# Mutating a nanobody against an MmcQ/YjbR family DNA-binding protein

Our target is an MmcQ/YjbR family DNA-binding protein: MPLNSDDARRIALALPGAFEKLAWGLPTFRVEGGKVFASLDDSDTVLGVKCPQEDRAELIAAEPEKFFLREGHDDRYPWLRVRLGALDDEQELAAILADSWRQAAPKRLVAEHPETGSM

Our starting nanobody, numbered sequentially along its chain: QVQLAESGGGLVQPGGSLRLSCSASGGTSYFLSMGWYRQAPGKQRELVASIITTSSGRTNYADSVKGRFTISRDNVEKRVYLEMNNLKPEDTAVYYCNAKRLGVSYWGQGTQVTVSS

Structure prediction before any mutation:
């Protein structure tokens, strides 16, 4: 079964300190004391996550069916677009969300949950 | 935490072969890619070979090693291999295993490869 936005929401909200908030009418996922770590687009099929710009270029080149950026929007921000239906399995989605959460969460919270982003 | 361990380095004559192995331990070992970098004295670390460790399995090689080196992965597995054939003195370097998740890289301690008479 292809992964969908319900899968992404469930996994994102299971991360420590995570909560959902609308921005511009669209879902964002945030961490208490931290920043936005994920978003869903208006089609409900594309997940946005934090990703360093150098890393995203490599990922997009290797797997363009899964990963892209929105030119003109993402160029200067460390953000990556992920096509949920193209992901291999729930483990891949969970790893992507946990890695984004690690980038957005306060350092003390990351240290309290070493298994979430590096295990 | 995630730890990467390289093995298989050593001293070999020109034209010889070596097989490097890298294993991951600790934590979840889900990675988006794995690969090998090398660094000779006084030079920058450079990519040697990489493999996407999700479904695509796409490989990349530095031009200097194409046709001589092969990266592969163990499907059961938290291992990648680098088969190095027809080794040349310019392949002498410390070889580092690398594994990547989104926004973070993990590195091994390195294994020395020396190609000399």
């Amino acid at each position: 079964m292809p992964l969908n936005s319900d899968d992404a929401r469930r996994i994102a909200l299971a991360l420590p300190g995570a909560f959902e908030k609308l921005a511009w009418g669209l879902p964002t996922f945030r961490v208490e004391g931290g920043k936005v770590f994920a978003s869903l687009d208006d089609s409900d099929t594309v997940l946005g996550v934090k990703c360093p710009q150098e890393d995203r270029a490599e990922l997009i080149a290797a797997e363009p069916e899964k990963f892209f950026l929105r030119e003109g929007h993402d160029d200067r921000y460390p953000w990556l677009r992920v096509r949920l239906g193209a992901l291999d399995d729930e483990q891949e989605l969970a790893a992507i969300l946990a890695d984004s959460w690690r980038q957005a969460a306060p350092k003390r919270l990351v240290a309290e949950h070493p298994e979430t982003g590096s295990m | 935490q995630v730890q990467l361990a390289e093995s298989g380095g050593g001293l070999v004559q020109p034209g010889g072969s070596l097989r490097l192995s890298c294993s991951a331990s600790g934590g979840t070992s889900y990675f988006l890619s794995m690969g090998w970098y090398r660094q000779a004295p006084g030079k920058q670390r450079e990519l040697v070979a990489s493999i996407i460790t999700t479904s695509s399995g796409r490989t990349n090689y530095a031009d200097s090693v194409k046709g001589r080196f092969t990266i592969s992965r163990d499907n059961v597995e938290k291992r990648v291999y680098l088969e190095m054939n027809n080794l040349k003195p310019e392949d002498t370097a410390v070889y580092y295993c690398n594994a990547k998740r989104l926004g973070v890289s993990y590195w091994g301690q390195g294994t020395q490869v020396t190609v000399s008479s």

Every structure and outcome here comes from a prediction model, and nothing is measured at the bench.

## I52R and L102P

We begin with two nanobody mutations, I52R in CDR2 and L102P in CDR3. I52 rests against target A62 and E63. L102 nestles among target C51, I96 and D99, and its backbone hydrogen-bonds to D99.

Computed binding goes down sharply, and the model cannot place the nanobody reliably. Proline has no backbone NH to donate and arginine is long and charged, so either could be responsible.

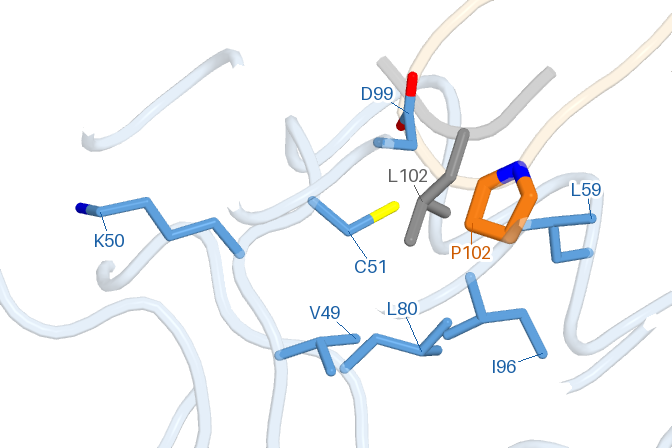
L102P near target C51, I96 and D99, with the old side chain gray, the new one orange and target residues blue. In every panel, a dashed line is a polar contact in that particular model; some don't hold up in repeat predictions, and the text doesn't count them.

## R101D

Back on the starting design, R101D reverses a charge in CDR3. The arginine lies against target A95 and D99, hydrogen-bonding to the backbone of A95 and forming a salt bridge with D99.

This is predicted to be strongly deleterious, with no trustworthy complex. Two neighboring aspartates would probably repel each other.

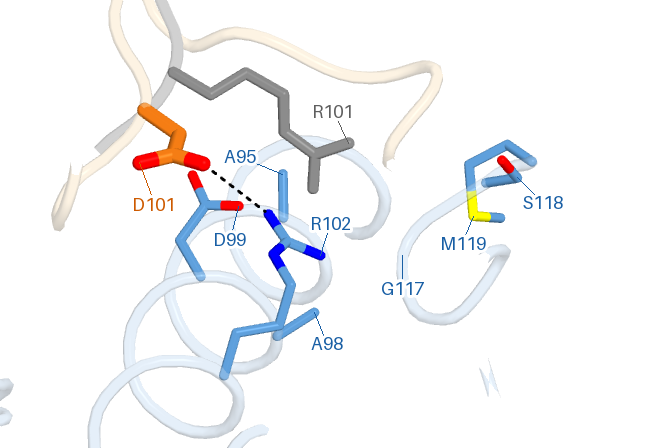
R101D with target A95, D99 and R102.

## Y30R and R58I

Now take Y30R in CDR1 together with R58I in CDR2. Y30 lies across target Q91, E92 and A95. R58 touches target A62 and hydrogen-bonds to the backbone of A61.

The variant is far inferior by the score, and its position on the target is uncertain. It gives up an aromatic ring and a hydrogen-bonding side chain at once, so we cannot separate their effects.

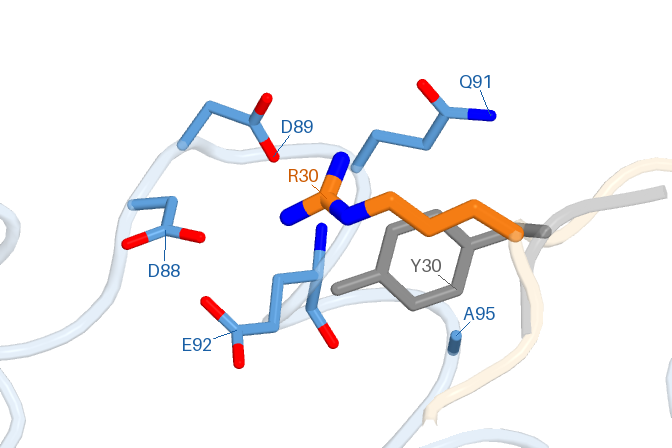
Y30R laid onto the earlier design's pose, near target Q91, E92 and A95.

## T54I and S55N

T54I and S55N change neighbors in CDR2. T54 hydrogen-bonds to target E63 and K66, while S55 bonds to target D88 through both backbone and side chain.

We expect the pair to hurt badly, and no dependable pose emerges. Isoleucine lacks threonine's hydroxyl, and asparagine may reach too far to copy serine's bond.

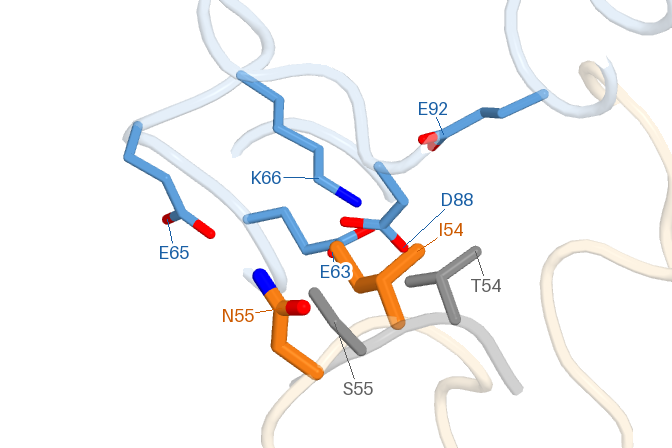
T54I and S55N laid onto the earlier design's pose, near target E63, K66 and D88.

## L102N

L102N changes only the CDR3 leucine that sits among target C51, I96 and D99.

Computed binding goes far down, leaving the docking unresolved. Asparagine is similar in size but polar, and this largely nonpolar pocket probably offers its amide little to replace the water it must shed.

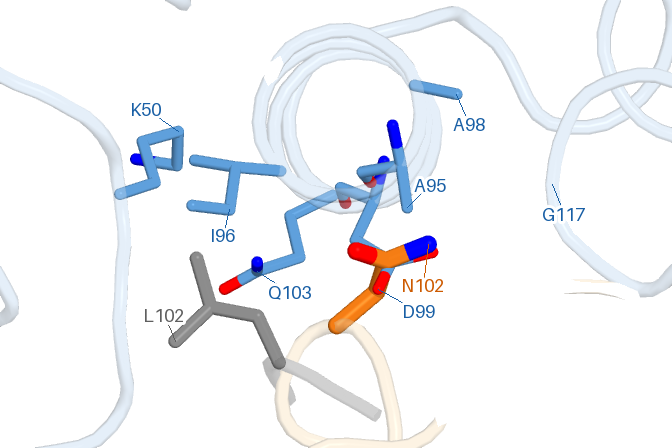
L102N laid onto the earlier design's pose, near target A95, I96 and D99.

## Y30H

What about Y30H, which puts a different aromatic ring where the nanobody meets target Q91, E92 and A95?

The prediction is strongly deleterious, with no convincing arrangement of the two proteins. Histidine is smaller and more polar, so it may cover this stretch of helix poorly.

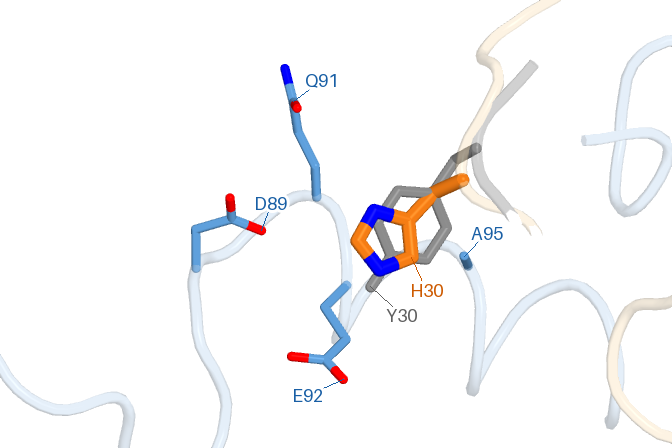
Y30H with target Q91, E92 and A95.

## S56K and V104H

Here we combine S56K in CDR2 with V104H in CDR3. S56 only grazes target E63, and V104 just brushes target D55.

By the score, this variant is much inferior, and the model settles on no binding mode. Such faint original contacts do not explain so large a drop.

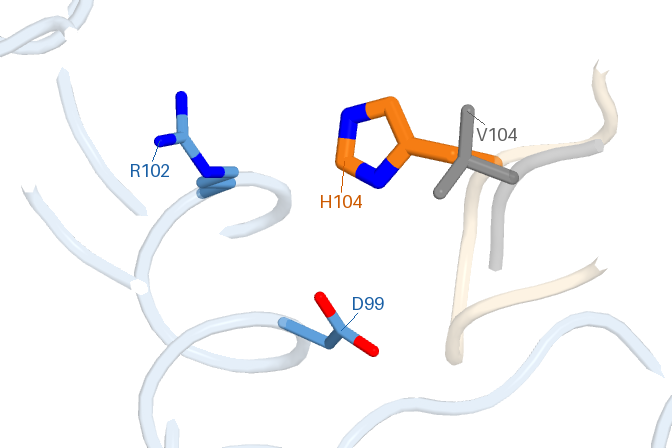
V104H with target D99 and R102.

## R58K and G103N

R58K keeps the positive charge of the CDR2 residue that meets target A61 and A62. G103N adds a side chain in CDR3, where glycine's backbone hydrogen-bonds to target D55.

Together they are expected to hurt a great deal, and the complex becomes uncertain. Lysine may miss arginine's hydrogen bond, or asparagine may fit the loop poorly.

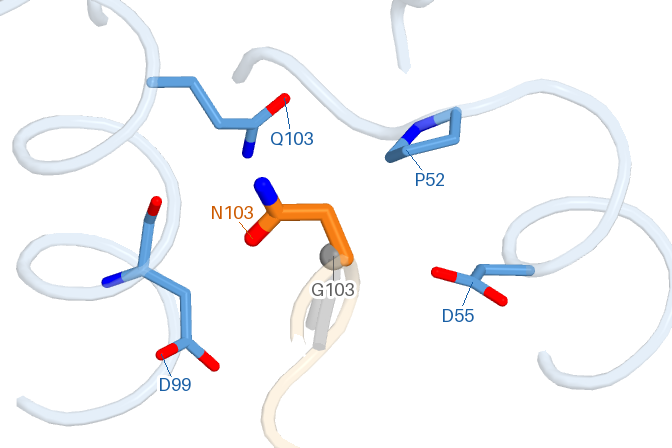
G103N with target P52, D55, D99 and Q103.

## Y30G

Y30G removes the whole CDR1 side chain that covers target Q91, E92 and A95.

Down goes computed binding, by a wide margin and without a credible pose. Glycine may loosen the loop, but together with the histidine result, this suggests that tyrosine's broad contact matters.

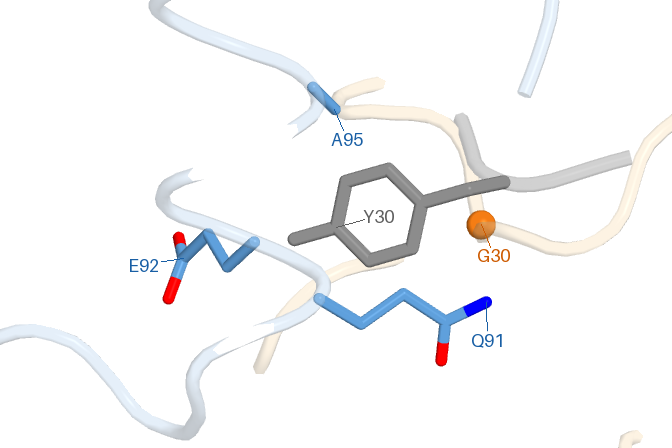
Y30G with target Q91, E92 and A95.

## R101L and G103S

Still on the starting design, we pair R101L with G103S in CDR3. R101 contacts target A95 and makes the salt bridge with D99, and G103 has its backbone bond to target D55.

Computed binding goes up greatly, and this becomes the best design so far. L101 keeps contact with A95 and D99 despite losing the salt bridge. S103 trades the D55 bond for backbone and side-chain hydrogen bonds to D99, and touches target P52 and Q103. Nanobody V2 and F31 also reach target M119, V2 with a bond between backbones. The loop probably seats better around D99, though we cannot credit either mutation alone.

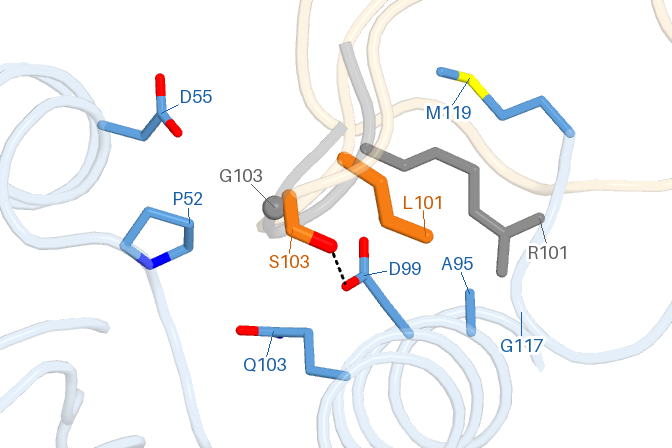
R101L and G103S with target P52, D55, A95, D99 and Q103.

## I52A and V104L

Carrying both mutations forward, we add I52A and V104L. In CDR2, I52 touches target A62 and E63. In CDR3, V104 now meets target S118 and M119 and makes a backbone hydrogen bond to D99.

The pair is predicted to be beneficial, giving us a new best design so far. L104 keeps valine's contacts and also leans on D99. A52 touches only E63, but nanobody T54 now rests against E63, S56 hydrogen-bonds to it, and R58 reaches target P64. Nanobody V2 loses its backbone bond to M119. Alanine may let CDR2 settle closer, leucine may fill space better, or both.

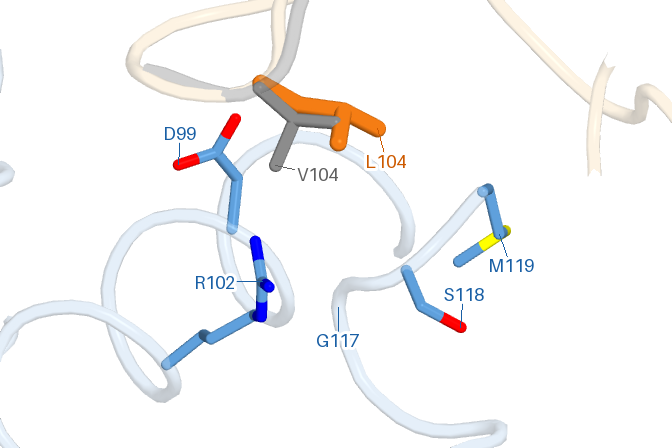
V104L with target D99, S118 and M119.

## L102Y

On that design, L102Y enlarges the CDR3 side chain lodged among target V49, C51, I96 and D99, at a position whose backbone bonds to D99.

We expect this to hurt severely, and the model finds no reliable fit. Tyrosine is probably too bulky. With the asparagine result, it suggests a pocket selective for both size and nonpolar character.

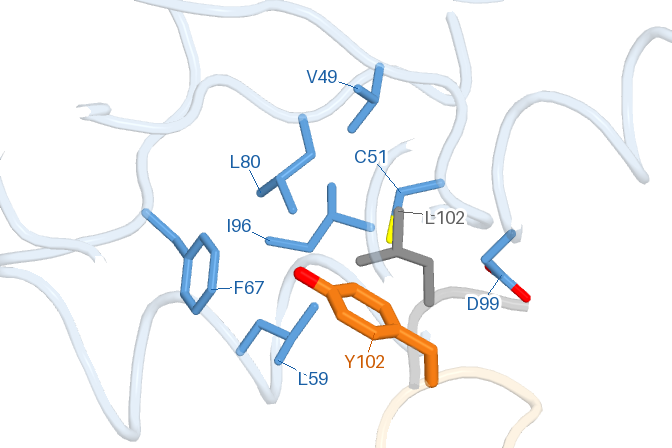
L102Y with target V49, C51, I96 and D99.

## S56Y and Y106Q

S56Y replaces the CDR2 serine that hydrogen-bonds to target E63, and Y106Q replaces a CDR3 ring resting on target M119.

This variant is inferior by the score to the best design so far. Y56 finds no lasting partner and Q106 hardly reaches M119. Nanobody V2 regains its backbone bond to M119 and T54 touches target D88, but these apparently cannot offset the losses.

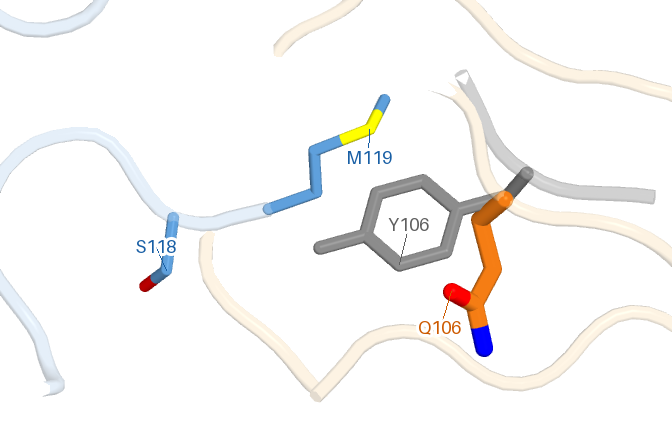
Y106Q with target S118 and M119.

## S33L

S33L changes a CDR1 serine that has no consistent contact with the target.

Computed binding goes up, so we keep L33 in the best design so far. The leucine reaches the target helix at E58 and A62. It probably fills empty space, burying nonpolar surface against the alanine and the glutamate's carbon chain.

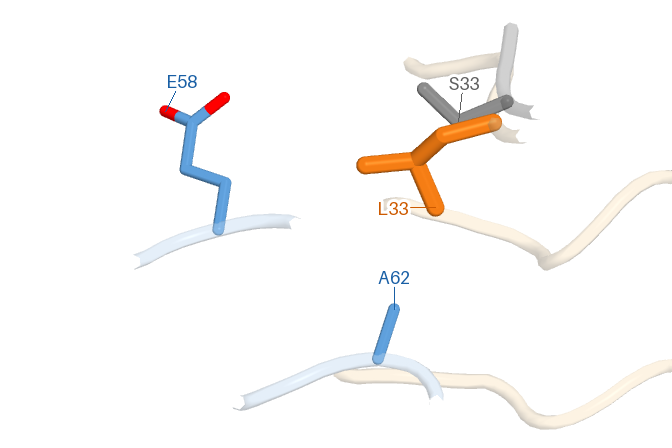
S33L with target E58 and A62.

## T54Y

With L33 in place, we try T54Y. This CDR2 threonine both rests against target E63 and hydrogen-bonds to it.

The mutation is predicted to be deleterious. Y54 lies against target D88 instead. Nanobody S55 gains a bond to target K66, but S56 loses its bond to E63 and S29 leaves target M119. A small hydroxyl side chain seems better suited to holding this loop on E63.

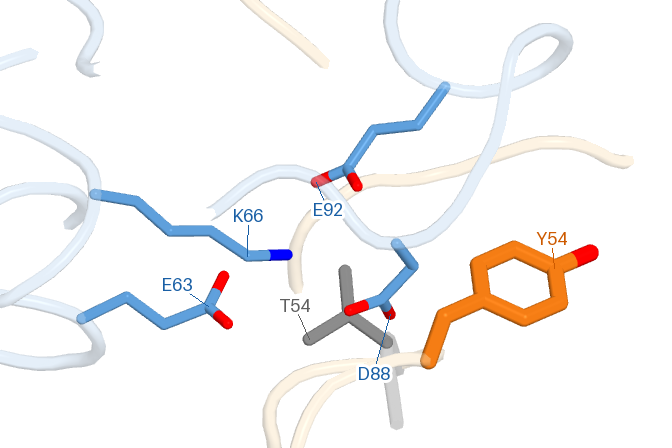
T54Y with target E63, K66 and D88.

## L101S

L101S puts a small polar residue in CDR3, where leucine covers target A95 and D99.

Compared with the best design so far, it is expected to hurt. S101 hydrogen-bonds to D99 and touches target M119, and nanobody L102 gains contact with target S100. But position 101 no longer covers A95, nanobody L32 leaves target F67 and E92, and T54 fits less closely against E63. Nonpolar coverage appears to be worth more here than an added hydrogen bond.

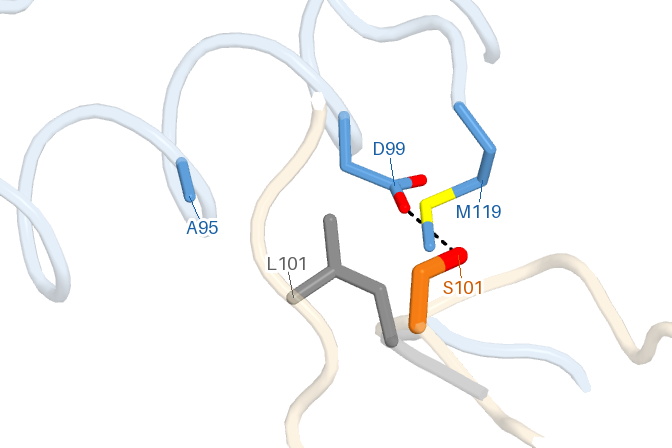
L101S with target A95, D99 and M119.

## Y30S and L101P

Y30S and L101P change two nanobody residues on the same target helix. Y30 covers Q91, E92 and A95, and L101 covers A95 and D99.

Computed binding goes down steeply, and the pose is no longer trustworthy. Losing the ring could suffice, as earlier variants suggest, though proline may also distort CDR3.

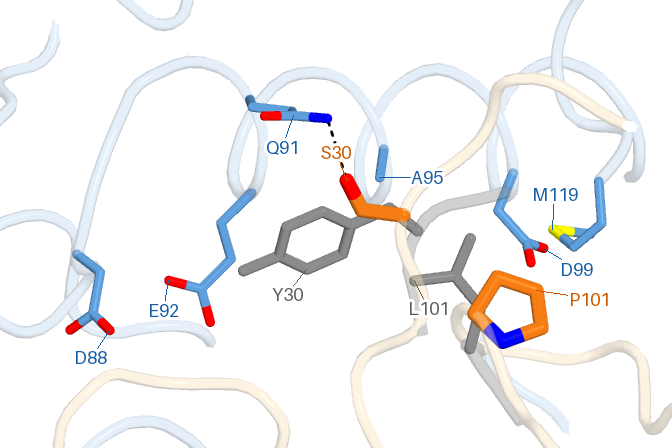
Y30S and L101P with target Q91, E92, A95 and D99.

## S29T

S29T adds a methyl group to a CDR1 serine that touches target M119.

The change is predicted to be neutral, so we keep serine. T29 contacts target S118 and M119 and hydrogen-bonds to the backbone of each, while nanobody V2 loses touch with M119. The trade may simply be even, or bonds to a possibly mobile chain end may count for little.

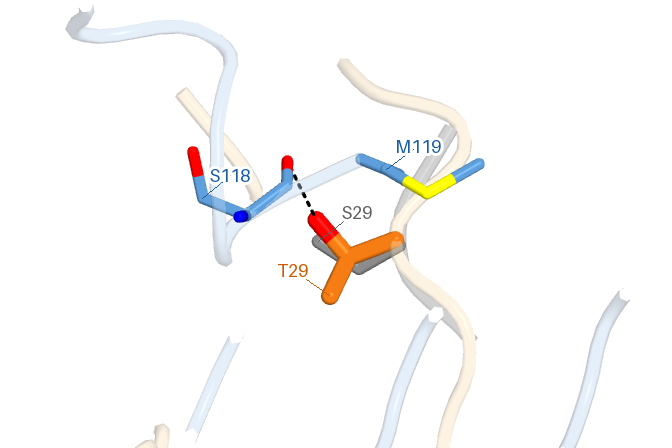
S29T with target S118 and M119.

## L33R and S103L

Consider L33R in CDR1 with S103L in CDR3. L33 sits against target E58 and A62. S103 touches target P52 and Q103 and bonds to D99 through backbone and side chain.

By the score, the pair is inferior. R33 keeps leucine's contacts, adds target L59 and forms a salt bridge with E58. L103 keeps serine's contacts except the side-chain bond to D99. Meanwhile, nanobody L102 loses target I96, and V2 and S29 lose M119. The lost hydroxyl or either larger side chain could be unsettling the fit.

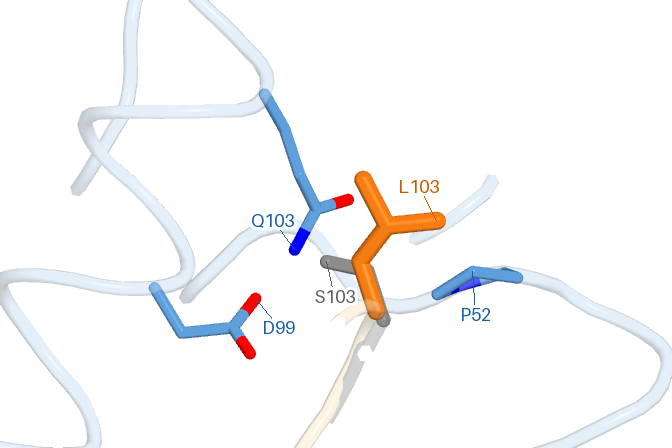
S103L with target P52, D99 and Q103.

## What the predictions favor

The best design overall carries S33L, I52A, R101L, G103S and V104L. It is far superior to the start by the score, and its modelled interface is confident.

Here is its sequence: QVQLAESGGGLVQPGGSLRLSCSASGGTSYFLLMGWYRQAPGKQRELVASIATTSSGRTNYADSVKGRFTISRDNVEKRVYLEMNNLKPEDTAVYYCNAKLLSLSYWGQGTQVTVSS

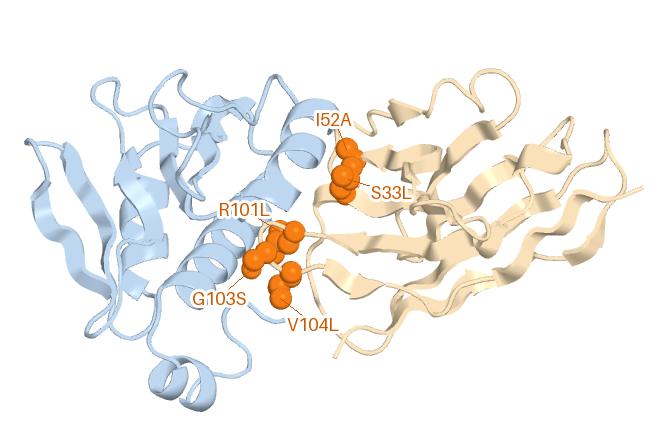
The whole final complex, with the target pale blue, the nanobody pale orange and side chains that differ from the start as orange spheres.

So what does this target want? The predictions favor a CDR3 wrapped around target D99, with backbone hydrogen bonds from nanobody positions 102 to 104. They favor leucine at 102 in the pocket of target V49, C51 and I96, and leucine at 101 over target A95. Serine at 103 adds a side-chain bond to D99. That serine, leucine at 104 and alanine at 52 are supported only as members of pairs.

In CDR1, they favor tyrosine at 30 across target Q91, E92 and A95, and leucine at 33 against target E58 and A62. In CDR2, small hydroxyl side chains at 54 to 56 suit target E63 and D88. Nanobody L32 on target L59 and F67, and the salt bridge from K100 to target E58, also contribute contacts, though neither position is varied here.

The predictions argue against aspartate or serine at 101, a polar or bulky residue at 102, tyrosine at 54, and giving up the tyrosine at 30. Although this target surface is acidic, no variant that introduces a positive charge improves computed binding, but each also carries a second mutation. Overall, the modelled interface favors snug nonpolar side chains supported by small, well-placed hydroxyls.